Designing a minibinder against a DUF2442 domain-containing protein

A leucine stands out on the surface of this DUF2442 domain-containing protein, the first of four in a row on a loop that also carries a proline and an aspartate. The run began with an 88-residue helical minibinder laid across that loop.

Target sequence: MTSKKIIERLQKQNWFVKCETEHEVALVLNACVDAKISWSHGASASCLPDLLLLKKPLFIEQNTEHGCGLRWDDLEPFRIGKNCEDITDWFFEELRNE

Starting binder: MSTLEQLKEFAEKDPEFKELLKRLARAFGTKEYFEVRREYIKIVEKMAKEDPEFRKLKKQRLKEAKAGKDSKEHHKELEEFMKEVLGQ

Modelled complex:
């Protein structure tokens, strides 16, 4: 189960995580399930939005400029909303300390 | 022919892939999804290395996913595909 500290940060919105592997994507999305955050189109974070979405790095973001839900992109972080904090290193370090 | 219908045709030719796709469909929307997806990805990557037509499908599907990434219609199409895989 995801720690309260991580859940609280995810729920404050305006973050992105750079995922280099399928495992890292799974860790981020599982934490989002625990934080009750779903994709912008309403789907549970317990899936990827497409079966053949394999390209890495994959950026997972929650950006209030685009609503409440998760969004993804395979472009560099500067193309994901200006107000998003890069929490990549913090997120994975906090998971390792759980 | 849609990219999802093309994927279904590949599954009809490969019983192992078809079974993995069924397992993935059952896990869709549950925390089990990512464990099953890890096995699924290995097979998809092998197929893409070995089959130029599957590589073409993969590239085409990525373009469609990017174009529809915030689209309820794109997701609905995927949900319907999952139901078809399970025979529902």
């Amino acid at each position: 189960m995801t720690s309260k500290k991580i859940i609280e940060r995810l729920q404050k919105q305006n973050w992105f995580v750079k995922c280099e592997t399928e495992h890292e994507v799974a860790l981020v999305l599982n934490a989002c399930v625990d934080a009750k955050i779903s994709w912008s189109h309403g789907a549970s974070a317990s899936c990827l939005p497409d079966l053949l979405l394999l390209k890495k790095p994959l950026f997972i973001e929650q950006n209030t400029e685009h609503g409440c839900g998760l969004r993804w992109d395979d472009l560099e972080p500067f193309r994901i909303g200006k107000n998003c904090e890069d929490i990549t290193d913090w997120f994975f370090e906090e998971l390792r300390n759980e | 022919m849609s990219t999802l219908e093309q994927l279904k045709e590949f599954a009809e030719k490969d019983p192992e892939f078809k079974e993995l796709l069924k397992r993935l469909a059952r896990a869709f929307g549950t925390k089990e999804y990512f464990e099953v997806r890890r096995e699924y990805i290995k097979i998809v990557e092998k197929m893409a290395k070995e089959d130029p037509e599957f590589r073409k499908l993969k590239k085409q599907r990525l373009k469609e996913a990017k174009a529809g990434k915030d689209s309820k219609e794109h997701h609905k199409e995927l949900e319907e595909f999952m139901k078809e895989v399970l025979g529902q």

That leucine is the target's L51. On one side of its loop lay the target's E22, A26, L29, V33 and D34, and on the other H41 and the R71–D73 strand. A script chose the substitutions, all in the binder. Every structure and outcome here came from computation, and none was measured in an experiment.

The first step combined H75→F and K76→E in helix 5. H75 had rested against the target's H41 and A43, while K76 had no steady partner. The pair outperformed the starting design in silico and was carried forward. F75 kept only A43, E76 made no lasting contact, and the binder's L78 now reached the target's P49. Closer nonpolar packing may have helped, but neither substitution was tested alone.

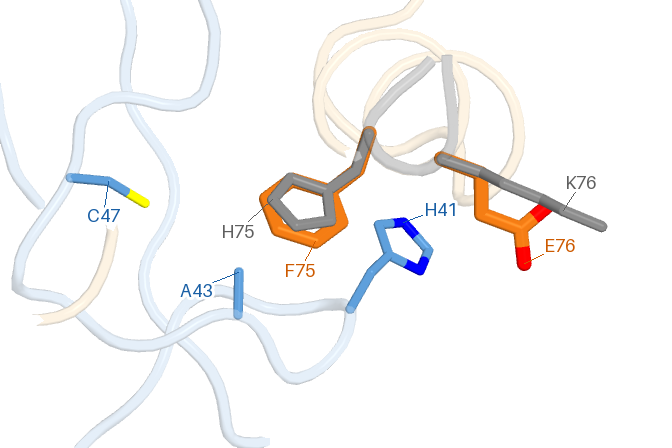
H75→F and K76→E near the target's H41, A43 and C47, with old side chains in gray, new ones in orange and target residues in blue. The close-ups each come from a single predicted structure, whose polar contacts are dashed; some don't hold up in repeat predictions, and the text doesn't count them.

Next came F34→Y, R37→A, K66→L and S71→H. F34 had lain among the target's A26, L29, N30, S46 and C47, and R37 had paired with E22 and hydrogen-bonded to the L53 backbone. K66 had formed a salt bridge with the target's D74, and S71 had grazed H41. This variant underperformed the best design so far by a wide margin. The binder shifted, and although Y34 found the target's A45 backbone, A37 could replace none of the arginine's polar contacts, a plausible part of the cost.

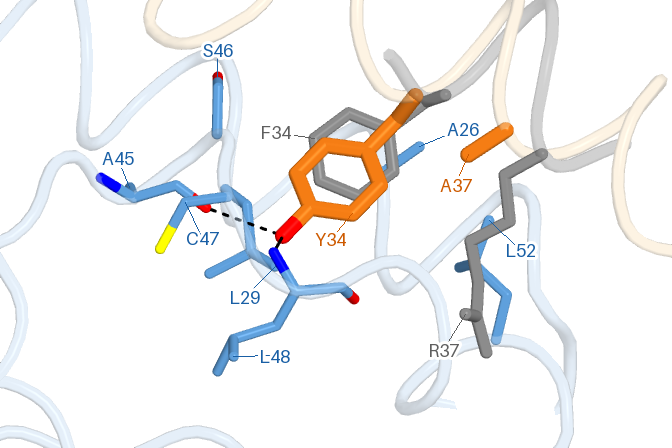
F34→Y and R37→A beside the target's A26, L29, S46, C47 and L52.

The third step made L24→K, D70→Q, F75→E and L78→F. Both leucines had touched the target's L51, D70 had paired with R71, and F75 had leaned on A43. The result underperformed heavily, and no reliable binding arrangement was predicted. Putting charges at two nonpolar contacts while removing a salt bridge could account for that, though the shares cannot be separated.

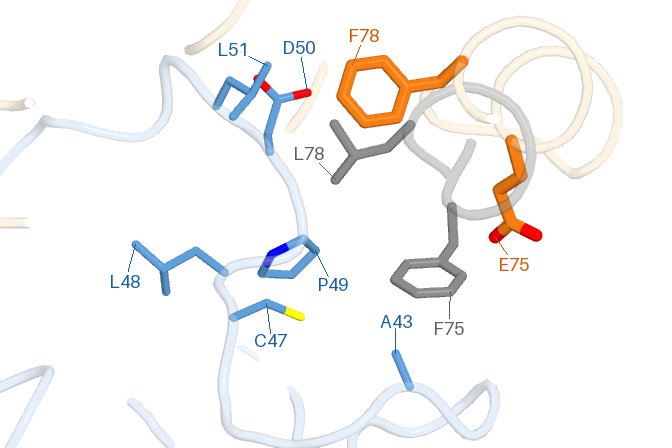
F75→E and L78→F, overlaid on the earlier design's pose, near the target's A43, P49 and L51.

K72→Y and F75→M followed, replacing a lysine that brushed the target's H41 and the ring against A43. Together they underperformed in silico. Y72 settled against H41 and M75 reached H41, A43 and P49, but the binder's R37 and K58 lost their holds on the target's L53 and L54. The local gains perhaps came at the expense of the fit along the leucine loop.

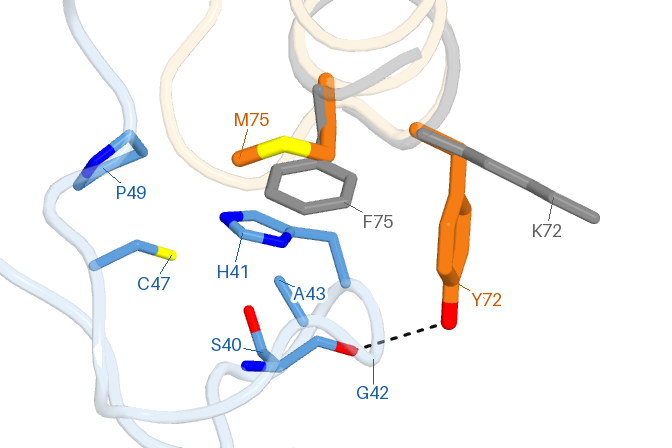
F75→M and K72→Y beside the target's H41, A43 and P49.

The fifth step brought F54→I, L57→V, S71→T and L78→R. F54 and L57 had skimmed the target's L52, S71 had skimmed H41, and L78 had sat on P49 and L51. The variant greatly underperformed, leaving no dependable model of the complex. Arginine facing a proline and a leucine was the obvious suspect, although the smaller residues in helix 4 could also have loosened the binder's fold.

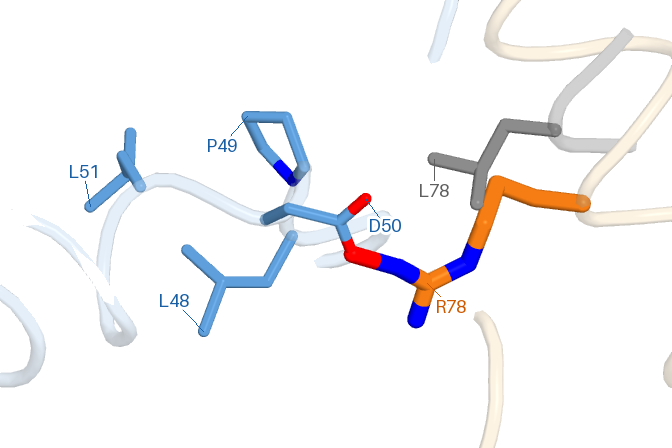
L78→R near the target's P49, D50 and L51.

K72→Y was then tried alone, again at the glancing contact with the target's H41. It underperformed the best design so far by a large margin. The tyrosine only brushed S40 and H41, and the same holds on the target's L53 and L54 disappeared. Tyrosine therefore seemed to be the liability in the fourth step, with M75 softening the damage, though the local contacts did not explain so large an effect.

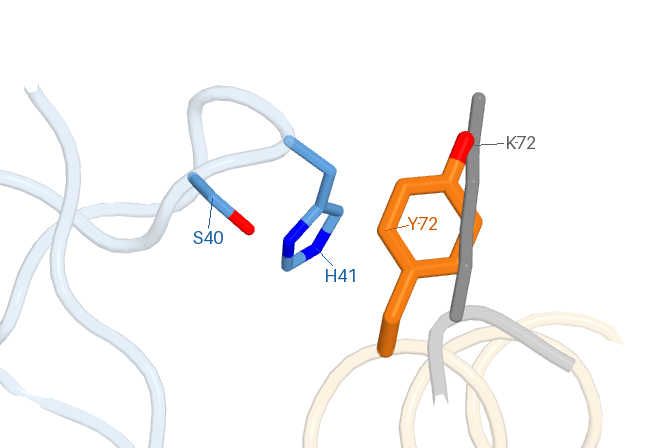
K72→Y beside the target's S40 and H41, with the old binder overlaid on the new pose.

The seventh step was F54→L, at a helix 4 residue that only just reached the target's L52. It underperformed in silico. L54 of the binder had no steady partner, and the distant contacts from the binder's G29 and F34 to the target's S46 and C47 were lost. The phenylalanine may have mattered mainly for holding the binder's helices in place.

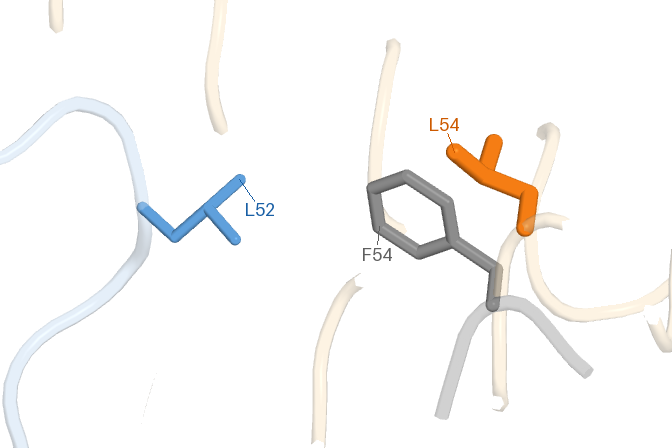
F54→L next to the target's L52.

K69→A and D70→T altered the loop before helix 5. K69 had lain on the target's W72 and hydrogen-bonded to its backbone, despite the like charge of R71 nearby, and D70 had made a salt bridge with R71. The pair underperformed badly. A69 and T70 still touched W72 and R71, but the bond to W72 and the salt bridge were gone, suggesting that this strand needed polar partners as well as packing.

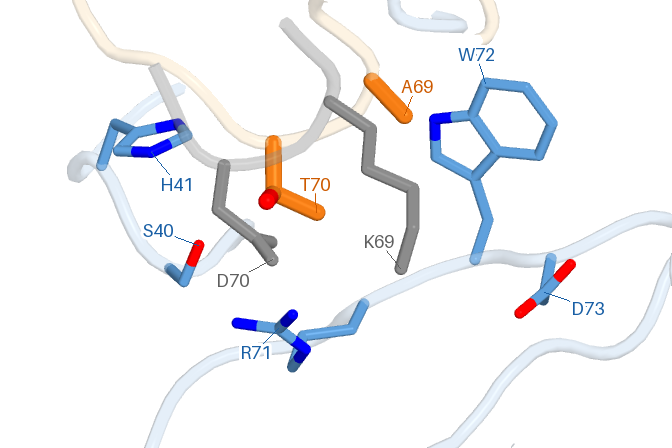
K69→A and D70→T beside the target's H41, R71 and W72.

The ninth step joined K31→N, K58→T, K69→A and F75→L. K31 had touched the target's V33 and paired with D34, while the other three had met L54, W72 and A43 respectively. In silico the variant underperformed severely, and its placement on the target was uncertain. Shortening three lysines probably removed too many widely spaced holds at once.

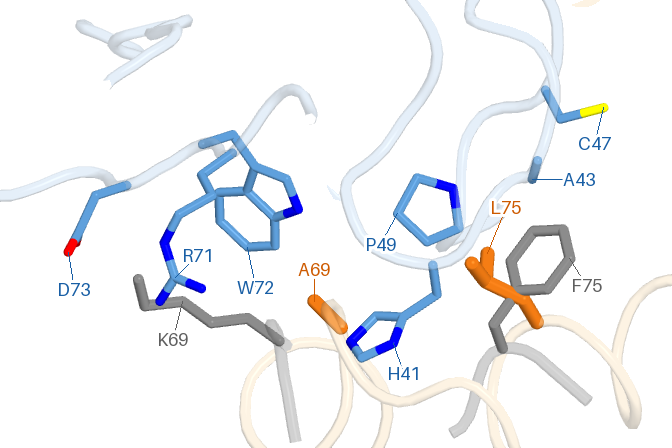
K69→A and F75→L near the target's A43, R71 and W72.

Then came Y40→L and L57→K. Y40 had both covered the target's L51 and hydrogen-bonded to its backbone, and L57 had lightly touched L52. This combination underperformed the best design so far. L40 preserved the packing but had no hydroxyl for the bond, and K57 made no steady contact. Either the missing bond or a charge near the target's leucines could have been responsible.

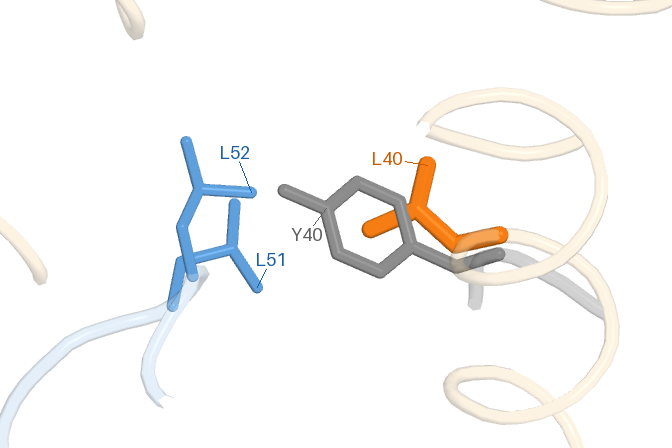
Y40→L beside the target's L51 and L52.

The eleventh step comprised F34→L, R37→L, L62→S and F75→W. F34 and R37 had held the target's A26–L29 patch and E22, L62 had touched K55, and F75 had touched A43. The set underperformed by a long way. W75 spread across the target's W39, H41, A43 and C47–P49, but L34 lost L29, S46 and C47, L37 kept only L48, and S62 made only faint contact. Whatever the tryptophan offered, it apparently could not offset the losses elsewhere.

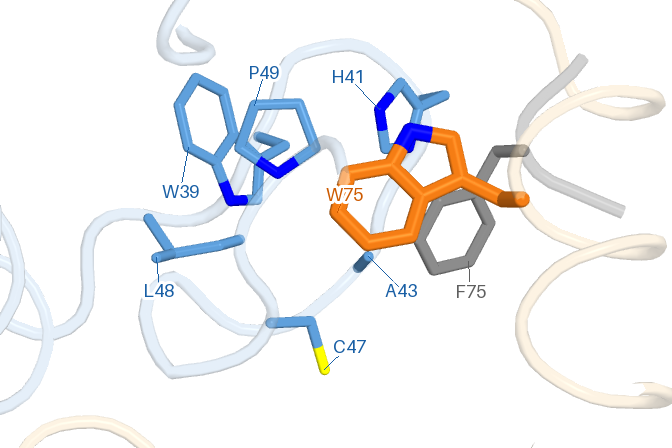
F75→W among the target's W39, H41, A43, C47, L48 and P49.

K31→V and Y33→H changed the start of helix 3, where K31 had met the target's V33 and D34 and Y33 had covered S46 and C47. They underperformed in silico. H33 bonded to the target's S46 backbone and touched L48, whereas V31 merely grazed N30 and S46. The lost salt bridge to D34 was a likely cost, though it was not isolated.

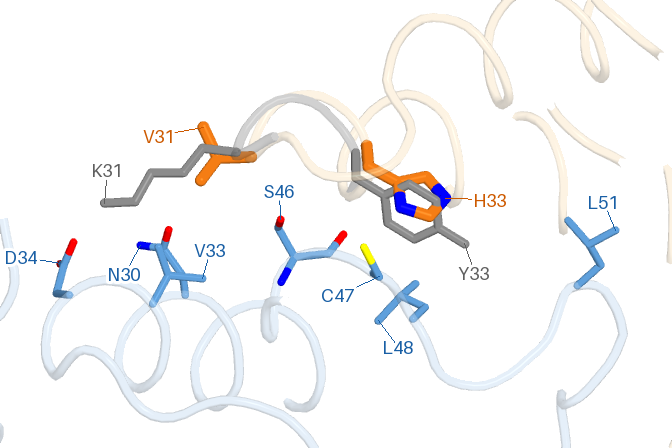
K31→V and Y33→H near the target's V33, D34, S46, C47 and L48.

The thirteenth step made D70→H, H74→F, F75→H and L78→V. D70 had paired with the target's R71, H74 had hydrogen-bonded to D50, F75 had touched A43, and L78 had covered P49 and L51. The four together outperformed the best design so far and were kept. H70 hydrogen-bonded to the target's R71 and the W72 backbone, and F74 packed against P49 and W72. The restored H75 met W39, H41 and P49 and bonded to W72, while V78 retained the leucine's partners. The gain plausibly came from rings fitting a surface rich in aromatic residues and proline, with new hydrogen bonds standing in for the salt bridge, but no single substitution could be credited.

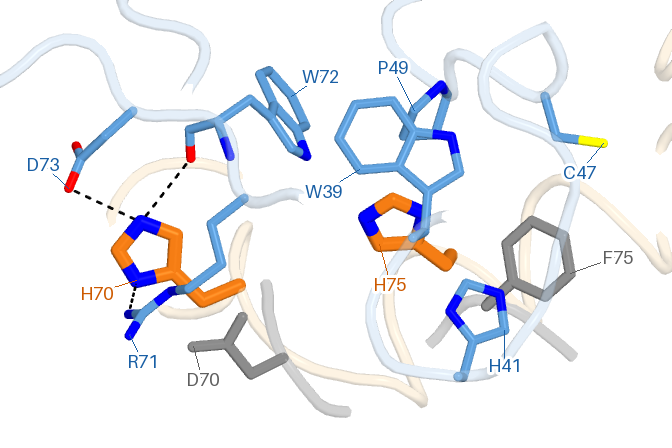
F75→H and D70→H among the target's W39, H41, P49, R71 and W72.

K66→E was applied to that design, in which the lysine no longer had a steady target partner. It outperformed its parent in silico and was carried forward. E66 lay near the target's D74, a like charge, and the binder's H75 lost its bond to W72. These contacts did not explain the improvement.

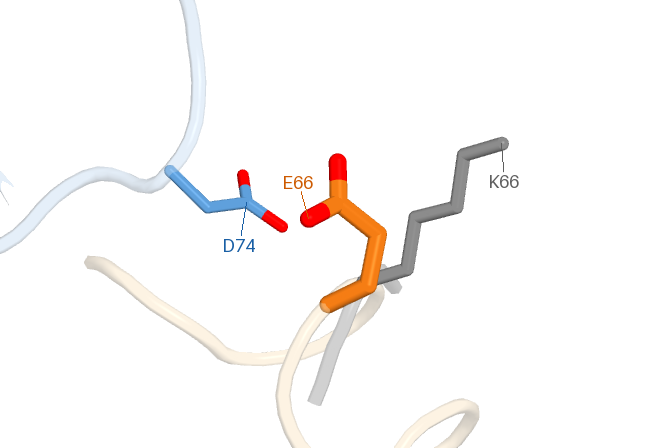
K66→E next to the target's D74.

The fifteenth step combined K31→D, F34→P, L62→M and E79→K. K31 had paired with the target's D34, F34 had covered the patch around A26 and L29, L62 had touched L54, and E79 had hydrogen-bonded to H41. The variant underperformed the best design so far by a great deal. D31 and K79 lost those polar links, M62 moved to the target's L53, and P34 kept most of the ring's partners except L48. Acid near D34 and proline within a helix were both plausible penalties.

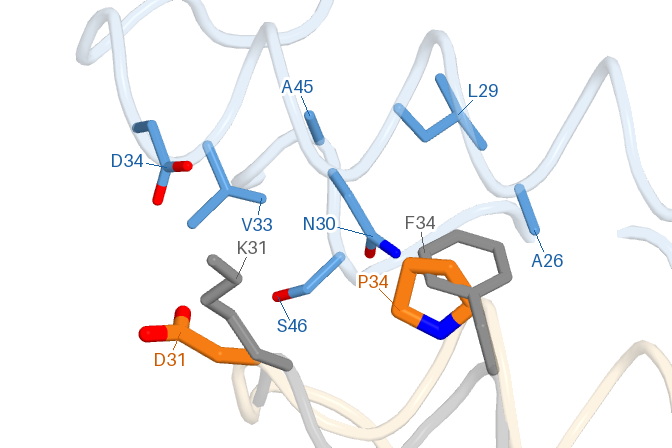
F34→P and K31→D beside the target's A26, L29, N30, V33, D34 and S46.

L4→R and A65→E replaced two residues with only slight contacts, L4 to the target's L51 and A65 to L54 and W72. The pair underperformed sharply in silico. R4 found no steady partner. E65 hydrogen-bonded to the target's L51–L53 backbone but sat close to D50, and the binder's Y40 lost its packing on L51. Burying one acid beside another probably cost more than the new bonds returned.

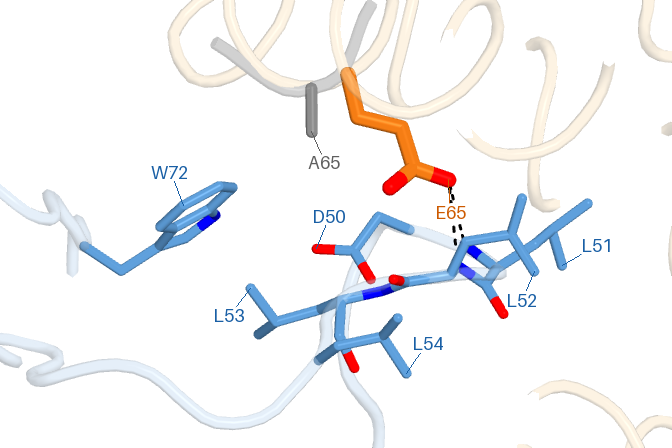
A65→E beside the target's D50, L51, L52, L53 and W72.

The best design overall came from the fourteenth step. It carried K66→E, D70→H, H74→F, K76→E and L78→V, with position 75 back at histidine. It far outperformed the starting design in silico, and its interface was predicted with confidence.

Final binder: MSTLEQLKEFAEKDPEFKELLKRLARAFGTKEYFEVRREYIKIVEKMAKEDPEFRKLKKQRLKEAEAGKHSKEFHEEVEEFMKEVLGQ

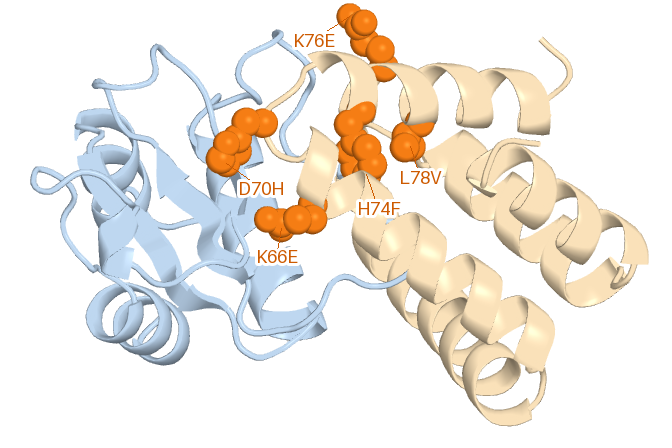
The final complex, with the target in pale blue, the binder in pale orange and side chains that differ from the start as orange spheres.

The predictions favored a nonpolar cradle for the target's leucine loop: binder Y40, V78, F81 and M82 around L51, F54 and L57 on L52, and I41 and V44 on L53. They favored phenylalanine at binder position 34 over the target's A26 and L29, and long basic side chains at 31 for D34 and at 37 for E22 and D50. On the other flank, the preferred combination had K69 and H70 hydrogen-bonding to the target's R71–D73 strand, F74 against P49 and W72, and H75 against W39 and H41. Glutamate at 66 was favored for no evident reason.

The predictions disfavored tyrosine at binder position 72 and leucine at 54, each tested alone. On the weaker evidence of combined substitutions, they also argued against charges facing the target's L51, an acid at 65 near D50, proline at 34, and shortening the side chains at 31, 37 or 69.